Substitutions in an antibody Fv modelled against NAD(P)H-quinone oxidoreductase subunit I

The starting design is an antibody Fv that uses loops from both chains to sit against chloroplastic NAD(P)H-quinone oxidoreductase subunit I (Terrabacteria group), or possibly one domain of it. All structures and changes in binding described here are computed, not measured.

Target sequence: MAKVTINEDACKGCGLCTTACPKGIVKIAEERLNVKGFRPAEVVDMDKCIGCAFCATICPDAVIKVEK

Starting design: VH: EVQLLESGGGLVQPGGSLRLSCAASGFTFSNYRMSWVRQAPGKGLEWVSSIKRLDILIYYADSVKGRFTISRDNSKNTLYLQMNSLRAEDTAVYYCARTDRGIDQDEDDTPVWGQGTTVTVSS VL: QAVLTQPASLSASPGASASLTCTLRSGINVGVSIVYWYQQKPGSPPQYLLRYFSDSDKQQGSGVPSRFSGSKDASANAGILLISGLQSEDEADYYCMIEQPVYLVFGGGTKLTVL

This is the structural model for those sequences.
Amino acid sequence: MAKVTINEDACKGCGLCTTACPKGIVKIAEERLNVKGFRPAEVVDMDKCIGCAFCATICPDAVIKVEK
Amino acid sequence: EVQLLESGGGLVQPGGSLRLSCAASGFTFSNYRMSWVRQAPGKGLEWVSSIKRLDILIYYADSVKGRFTISRDNSKNTLYLQMNSLRAEDTAVYYCARTDRGIDQDEDDTPVWGQGTTVTVSS
Amino acid sequence: QAVLTQPASLSASPGASASLTCTLRSGINVGVSIVYWYQQKPGSPPQYLLRYFSDSDKQQGSGVPSRFSGSKDASANAGILLISGLQSEDEADYYCMIEQPVYLVFGGGTKLTVL
């Protein structure tokens, strides 16, 4: 099954990945902040991930890894 | 019932400008990414531009960059395409489309197309 | 270097089946792509037929008969639209589409003739 790993401490919360996900499962955390004070990206339903890597492709900070 | 209704097409000379509008109804317009797709006479479908939620993520096909501007007014449920420096090769039927999935996984993501508006660029 | 390649035309008899292919270029894997299909009749806008990712992740368009179905041929890197029990009203142009991170890509279309 596909797996998405996000380096949350390096994520600046830009939200581009949320717009690229064809399953709508990538979100920006609503309340929590990472160590740099940003709301990081997260995956809210990993079982729906199709492994397309669109989120990783669009990320300007290269903090997303997609494994099949 | 979800509907998209384009307007603003017409005949224009090369170098001219037109503004297309697309009135949306039957869904929460502000939640959806919207696109323009065109079809030249006798040709296939060509993606032109998309605008994601909140006007901040906008993308264009290389063939229209610098000449066309997509925008939206969420208070009027309307999508726009400002077309400047028009060329003969821009002659097409222009469709407004909800072809992208919304950002909420629980929203209806069924594609919807308008009826199209015709742009003719000719001397 | 077309991203999606469809044969320009296909003919089949009434009552037969037609298999329309949509081949993705090297570098884009059909196994991780959602393939959308549209029908277009002359003078009309495209009409959504269905999308297919897998047998457990697919959607039929509203009012689209069950004789229309999607699949994939992984060895050919292709999406497939199968139309069984062909009827004369199935004569149309058929487009495939895939989503990319920032843009949409359409195939060139296949004109299906029912003879």

Binder residues carry H: or L: for the heavy or light chain, target residues have no prefix, and numbering is sequential along each chain. H:R33 and H:K52 hydrogen-bond to the backbone of helical T19, while H:L57 rests against L16 and T19. CDR-H3 runs along P22, K23 and G24 to K27. The light chain covers I50, G51, C52, F54 and T57, and L:D57 forms a salt bridge with K23. Each trial is made from, and compared with, the best design so far, called the template.

Trial 1. H:R33H with L:E99L is predicted to boost binding greatly, and both enter the template. In CDR-H1, histidine keeps the hydrogen bond to the T19 backbone and also packs against that residue. In CDR-L3, leucine only grazes P22 and F54, as glutamate does, but removes a charge from beside these nonpolar side chains. H:Q105 gains contact with I25. This trial alone cannot divide the credit.

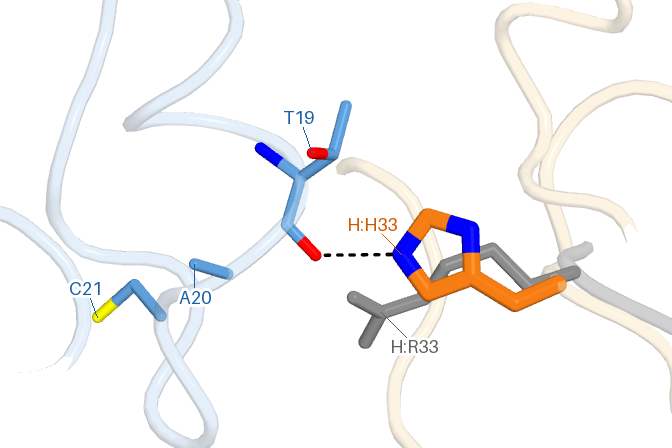
H:R33H beside target T19, A20 and C21, with the old side chain gray, the new one orange and target residues blue. Only one of the repeated predictions is pictured each time, with dashes for its possible hydrogen bonds; the discussion ignores those that don't recur across predictions.

Trial 2. H:L57I is predicted to be tolerated, with little change, and the template stays. This CDR-H2 side chain keeps its contact with L16 but loses T19. The hydrogen bond from H:R53 to T18 and the contact of L:V32 with K68 also lapse, at no evident cost.

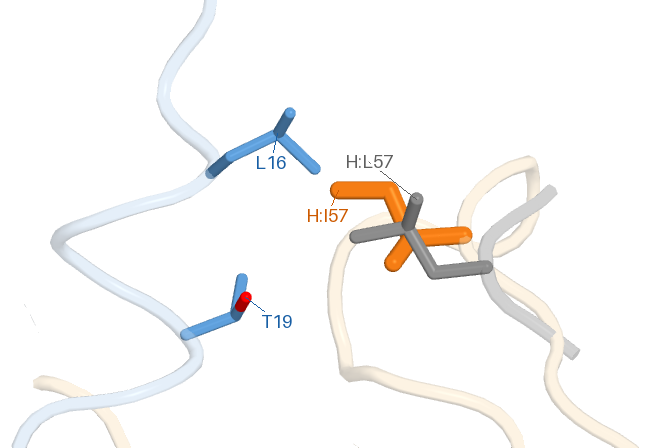
H:L57I with target L16 and T19.

Trial 3. The combination of H:L57I, H:Y59R and H:I103D outperforms the template in silico and replaces it. In CDR-H3, aspartate retains the main-chain hydrogen bond to K27 and adds contact with T18. H:I57 lies against L16 and T19, while H:R59 has no persistent partner where tyrosine brushes I58. Elsewhere, H:Q105 bonds to K48 and L:V102 meets I58, although H:R53 releases T18. No single substitution can be credited.

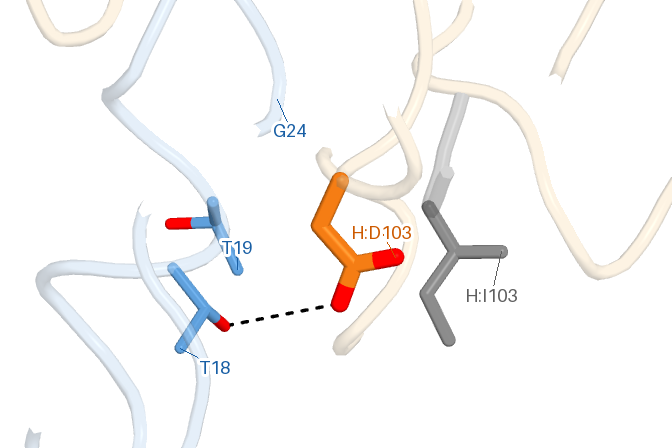
H:I103D with target T18, T19 and G24.

Trial 4. H:R101K with H:D104Y leaves predicted binding about level, and neither is kept. Lysine only skims P22 and K23, against which arginine packs, and H:Q105 loses its bond to K48. Tyrosine, like aspartate, hardly reaches G24 and K27. The contacts do not explain why these losses are tolerated.

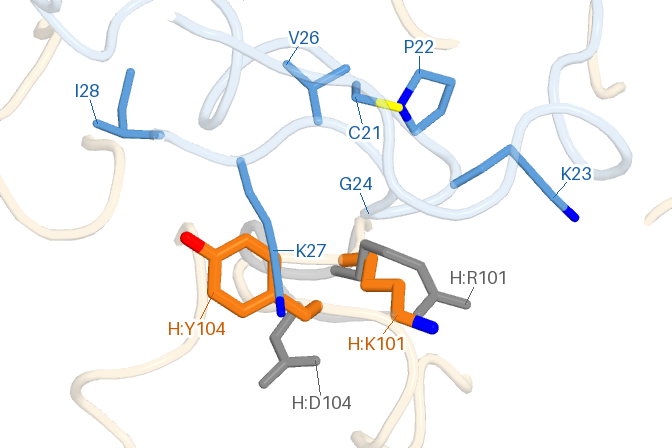
H:R101K and H:D104Y with target P22, K23, G24 and K27.

Trial 5. H:I57V is predicted to be advantageous and is carried forward. One carbon smaller, valine gives up close packing with L16 and T19, while H:R53 regains its hydrogen bond to T18. A smaller side chain may let CDR-H2 settle more comfortably against the helix.

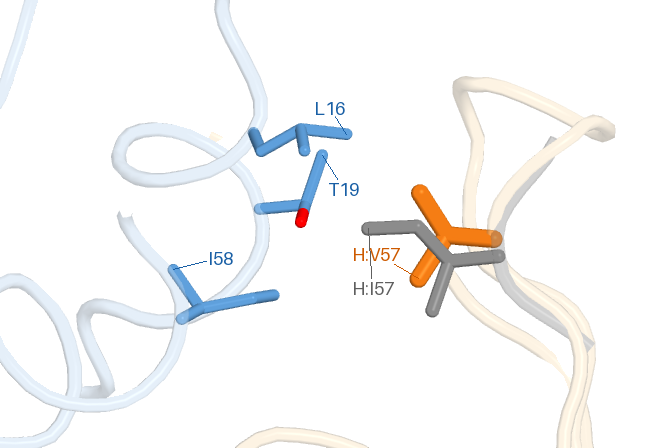
H:I57V with target L16, T19 and I58.

Trial 6. L:I34M with L:D57W is strongly disfavored by the calculation. In the template, L:I34 of CDR-L1 packs against P22 and I50, and L:D57 of CDR-L2 pairs with K23. The variant cannot be placed reliably on the target, so its contacts are unknown. Trading a salt bridge for a bulky ring is a plausible cause, but methionine may also contribute.

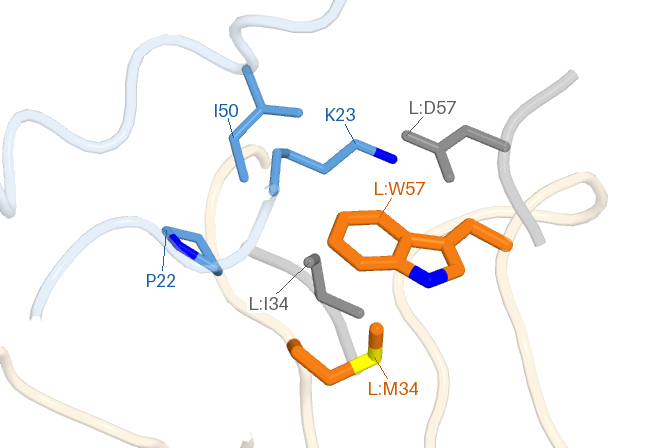
L:D57W and L:I34M with target P22, K23 and I50.

Trial 7. H:V57T is predicted to diminish binding, so valine stays. Threonine has nearly the same shape and also lies loosely by L16 and T19, but its hydroxyl may suit this largely nonpolar spot less well. H:R53 and H:D103 both disengage from T18, and H:R101 loses its hydrogen bond to the K23 backbone.

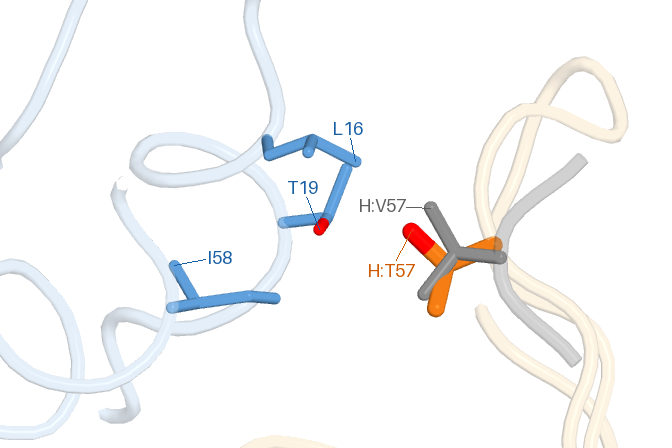
H:V57T with target L16, T19 and I58.

Trial 8. L:L99E, a return to the starting residue, underperforms in silico. Either side chain makes only glancing contact with P22 and F54, yet with glutamate the H:R101 bond to K23 and the H:D103 contact with T18 disappear. A carboxylate is probably costly to shield from water here. This isolates a benefit of leucine, without settling the contribution of H:H33.

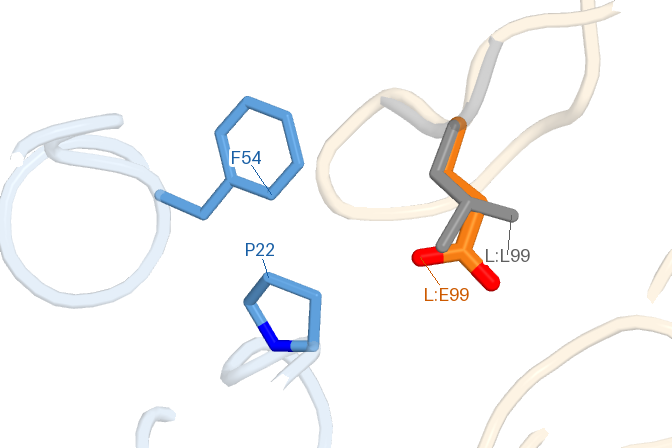
L:L99E with target P22 and F54.

Trial 9. L:P101G is predicted to be severely damaging. The CDR-L3 proline lies against helical F54 and T57, whereas glycine scarcely meets A20 and F54. H:R101 and L:I34 both lose their packing against P22, and H:D103 leaves T18. Removing the ring probably sacrifices both a nonpolar surface and the stiffness of the loop.

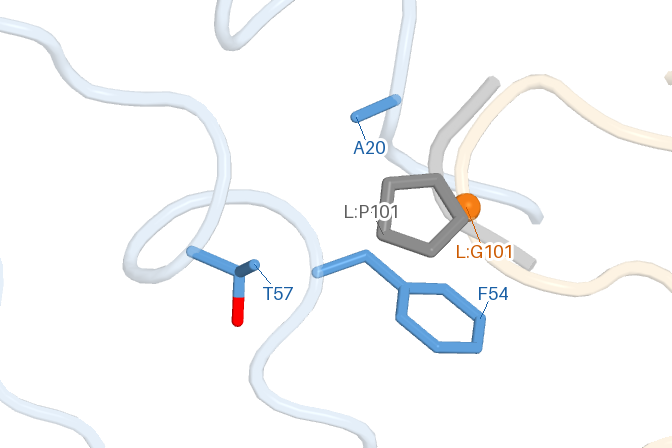
L:P101G with target A20, F54 and T57.

Trial 10. H:V57R is disfavored by the calculation. Arginine makes only marginal contact with L16 and I58, and H:R53 loses its bond to T18. CDR-H3 gains a salt bridge from H:D104 to K27 and a main-chain bond from H:Q105 to G24, but H:R101 now sits near the like charge of K23. A long, charged side chain appears ill suited to position H:57.

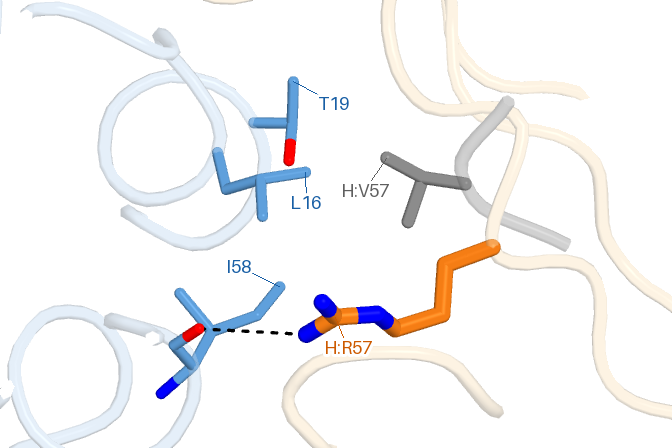
H:V57R with target L16, T19 and I58.

Trial 11. H:D103Y is predicted to be roughly neutral, and aspartate is retained. Tyrosine keeps the T18 contact and the main-chain bond to K27, and adds packing against K27, while H:Q105 lets go of K48. A bond made through the backbone may explain why such different side chains serve about equally.

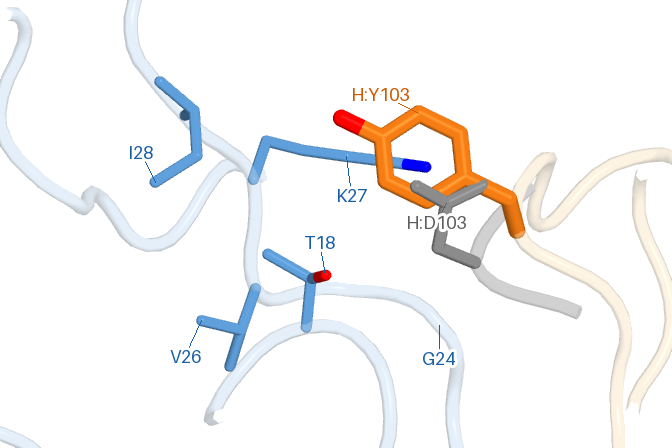
H:D103Y with target T18, G24 and K27.

Trial 12. Together, H:R101L, H:D103I and H:Q105P are predicted to diminish binding. These CDR-H3 positions lose their hydrogen bonds to K23, K27 and K48, respectively. Leucine and isoleucine barely reach the target, although proline still rests on G24. The lost polar contacts are a likely cause, but the individual effects are unresolved.

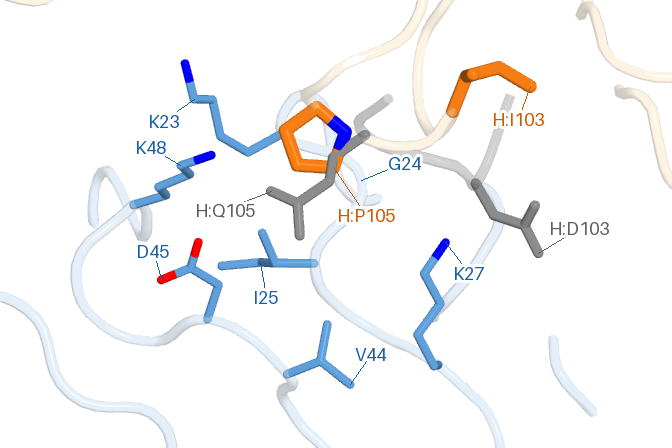
H:Q105P and H:D103I with target G24, K27 and K48.

Trial 13. L:F53M with L:L99D underperforms by a wide margin in silico. In CDR-L2, methionine preserves the contact that phenylalanine makes with I50. Aspartate grazes only F54, where leucine also approaches P22, and H:D103 leaves T18. The result agrees with the cost of an acid at L:99 in trial 8, though losing the aromatic ring may matter too.

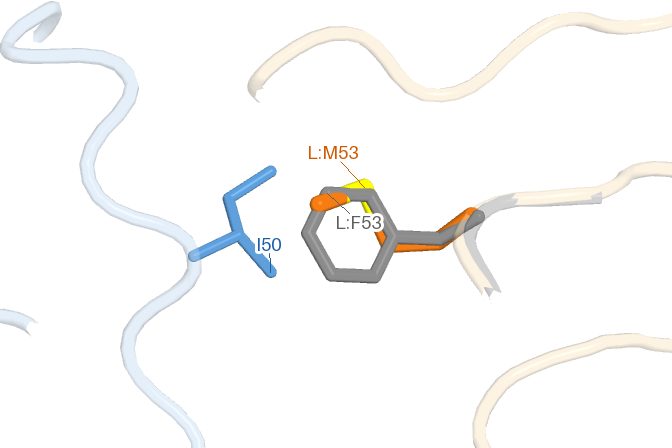
L:F53M with target I50.

Trial 14. L:V32N with L:P101V is predicted to be damaging. In CDR-L1, asparagine keeps G51, loses C52 and exchanges packing against K68 for a hydrogen bond. L:V101 covers F54 and T57 and adds I58. H:Q105 gains contacts with G24 and I25, while H:R101 slips off P22. The contacts give no clear explanation, though lost rigidity or nonpolar packing could be responsible.

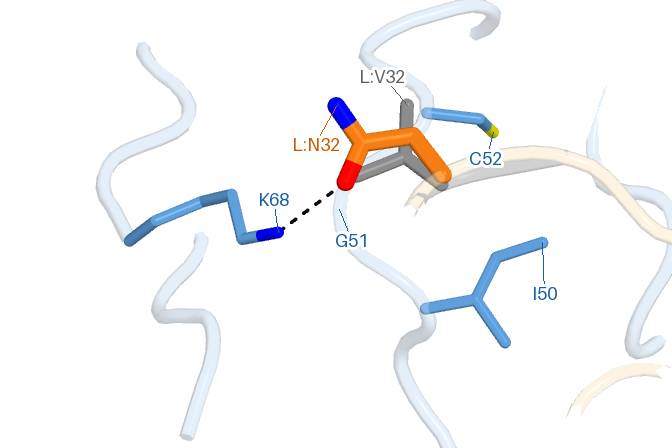
L:V32N with target G51, C52 and K68.

Trial 15. H:K52M is predicted to diminish binding sharply. The CDR-H2 lysine packs against T19 and donates a hydrogen bond to its backbone, whereas methionine finds no lasting contact. H:D103 also loses T18, and L:I34 loses P22. Because methionine is similar in size, the missing amino group is the likely cause.

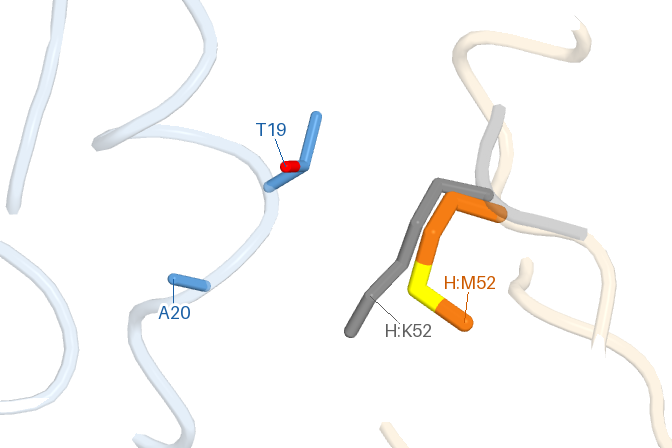
H:K52M with target T19 and A20.

Trial 16. H:K52N with L:V32L is heavily disfavored by the calculation. Asparagine can donate hydrogen bonds but seems too short to reach the T19 backbone, and merely brushes L16 and T19. Leucine holds G51 and K68 but not C52, and H:Q105 loses K48. Trial 15 points to the missing lysine, without excluding a cost from leucine.

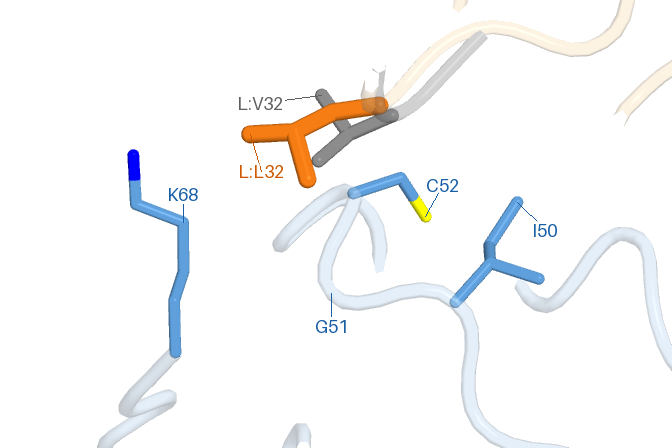
L:V32L with target G51, C52 and K68.

The best design overall is the template from trial 5, which differs from the start by H:R33H, H:L57V, H:Y59R, H:I103D and L:E99L. It far outperforms the start in silico, and its interface is modelled with confidence.

Final design: VH: EVQLLESGGGLVQPGGSLRLSCAASGFTFSNYHMSWVRQAPGKGLEWVSSIKRLDIVIRYADSVKGRFTISRDNSKNTLYLQMNSLRAEDTAVYYCARTDRGDDQDEDDTPVWGQGTTVTVSS VL: QAVLTQPASLSASPGASASLTCTLRSGINVGVSIVYWYQQKPGSPPQYLLRYFSDSDKQQGSGVPSRFSGSKDASANAGILLISGLQSEDEADYYCMILQPVYLVFGGGTKLTVL

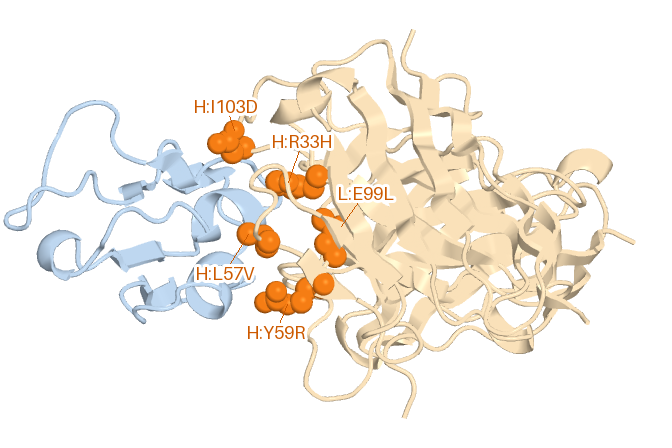
The whole final complex, with the target pale blue, the binder pale orange and side chains that differ from the start as orange spheres.

Against this target, the predictions favor hydrogen-bond donors around T18 and T19, supplied by H:H33, H:R53 and, with the clearest support, lysine at H:52. They also favor nonpolar cover from the light chain: proline at L:101 against F54 and T57, with L:V32 on G51 and C52, and L:I34 and L:F53 on I50. H:R101, H:D103, H:Q105 and L:D57 provide polar contacts with K23, K27 and K48, and H:103 accepts tyrosine as readily as aspartate. Positions with little direct contact matter too, with a small nonpolar valine preferred at H:57 and leucine at L:99. The calculations argue against an acid at L:99, glycine at L:101, threonine or arginine at H:57, replacing H:K52, and stripping CDR-H3 of its hydrogen bonds.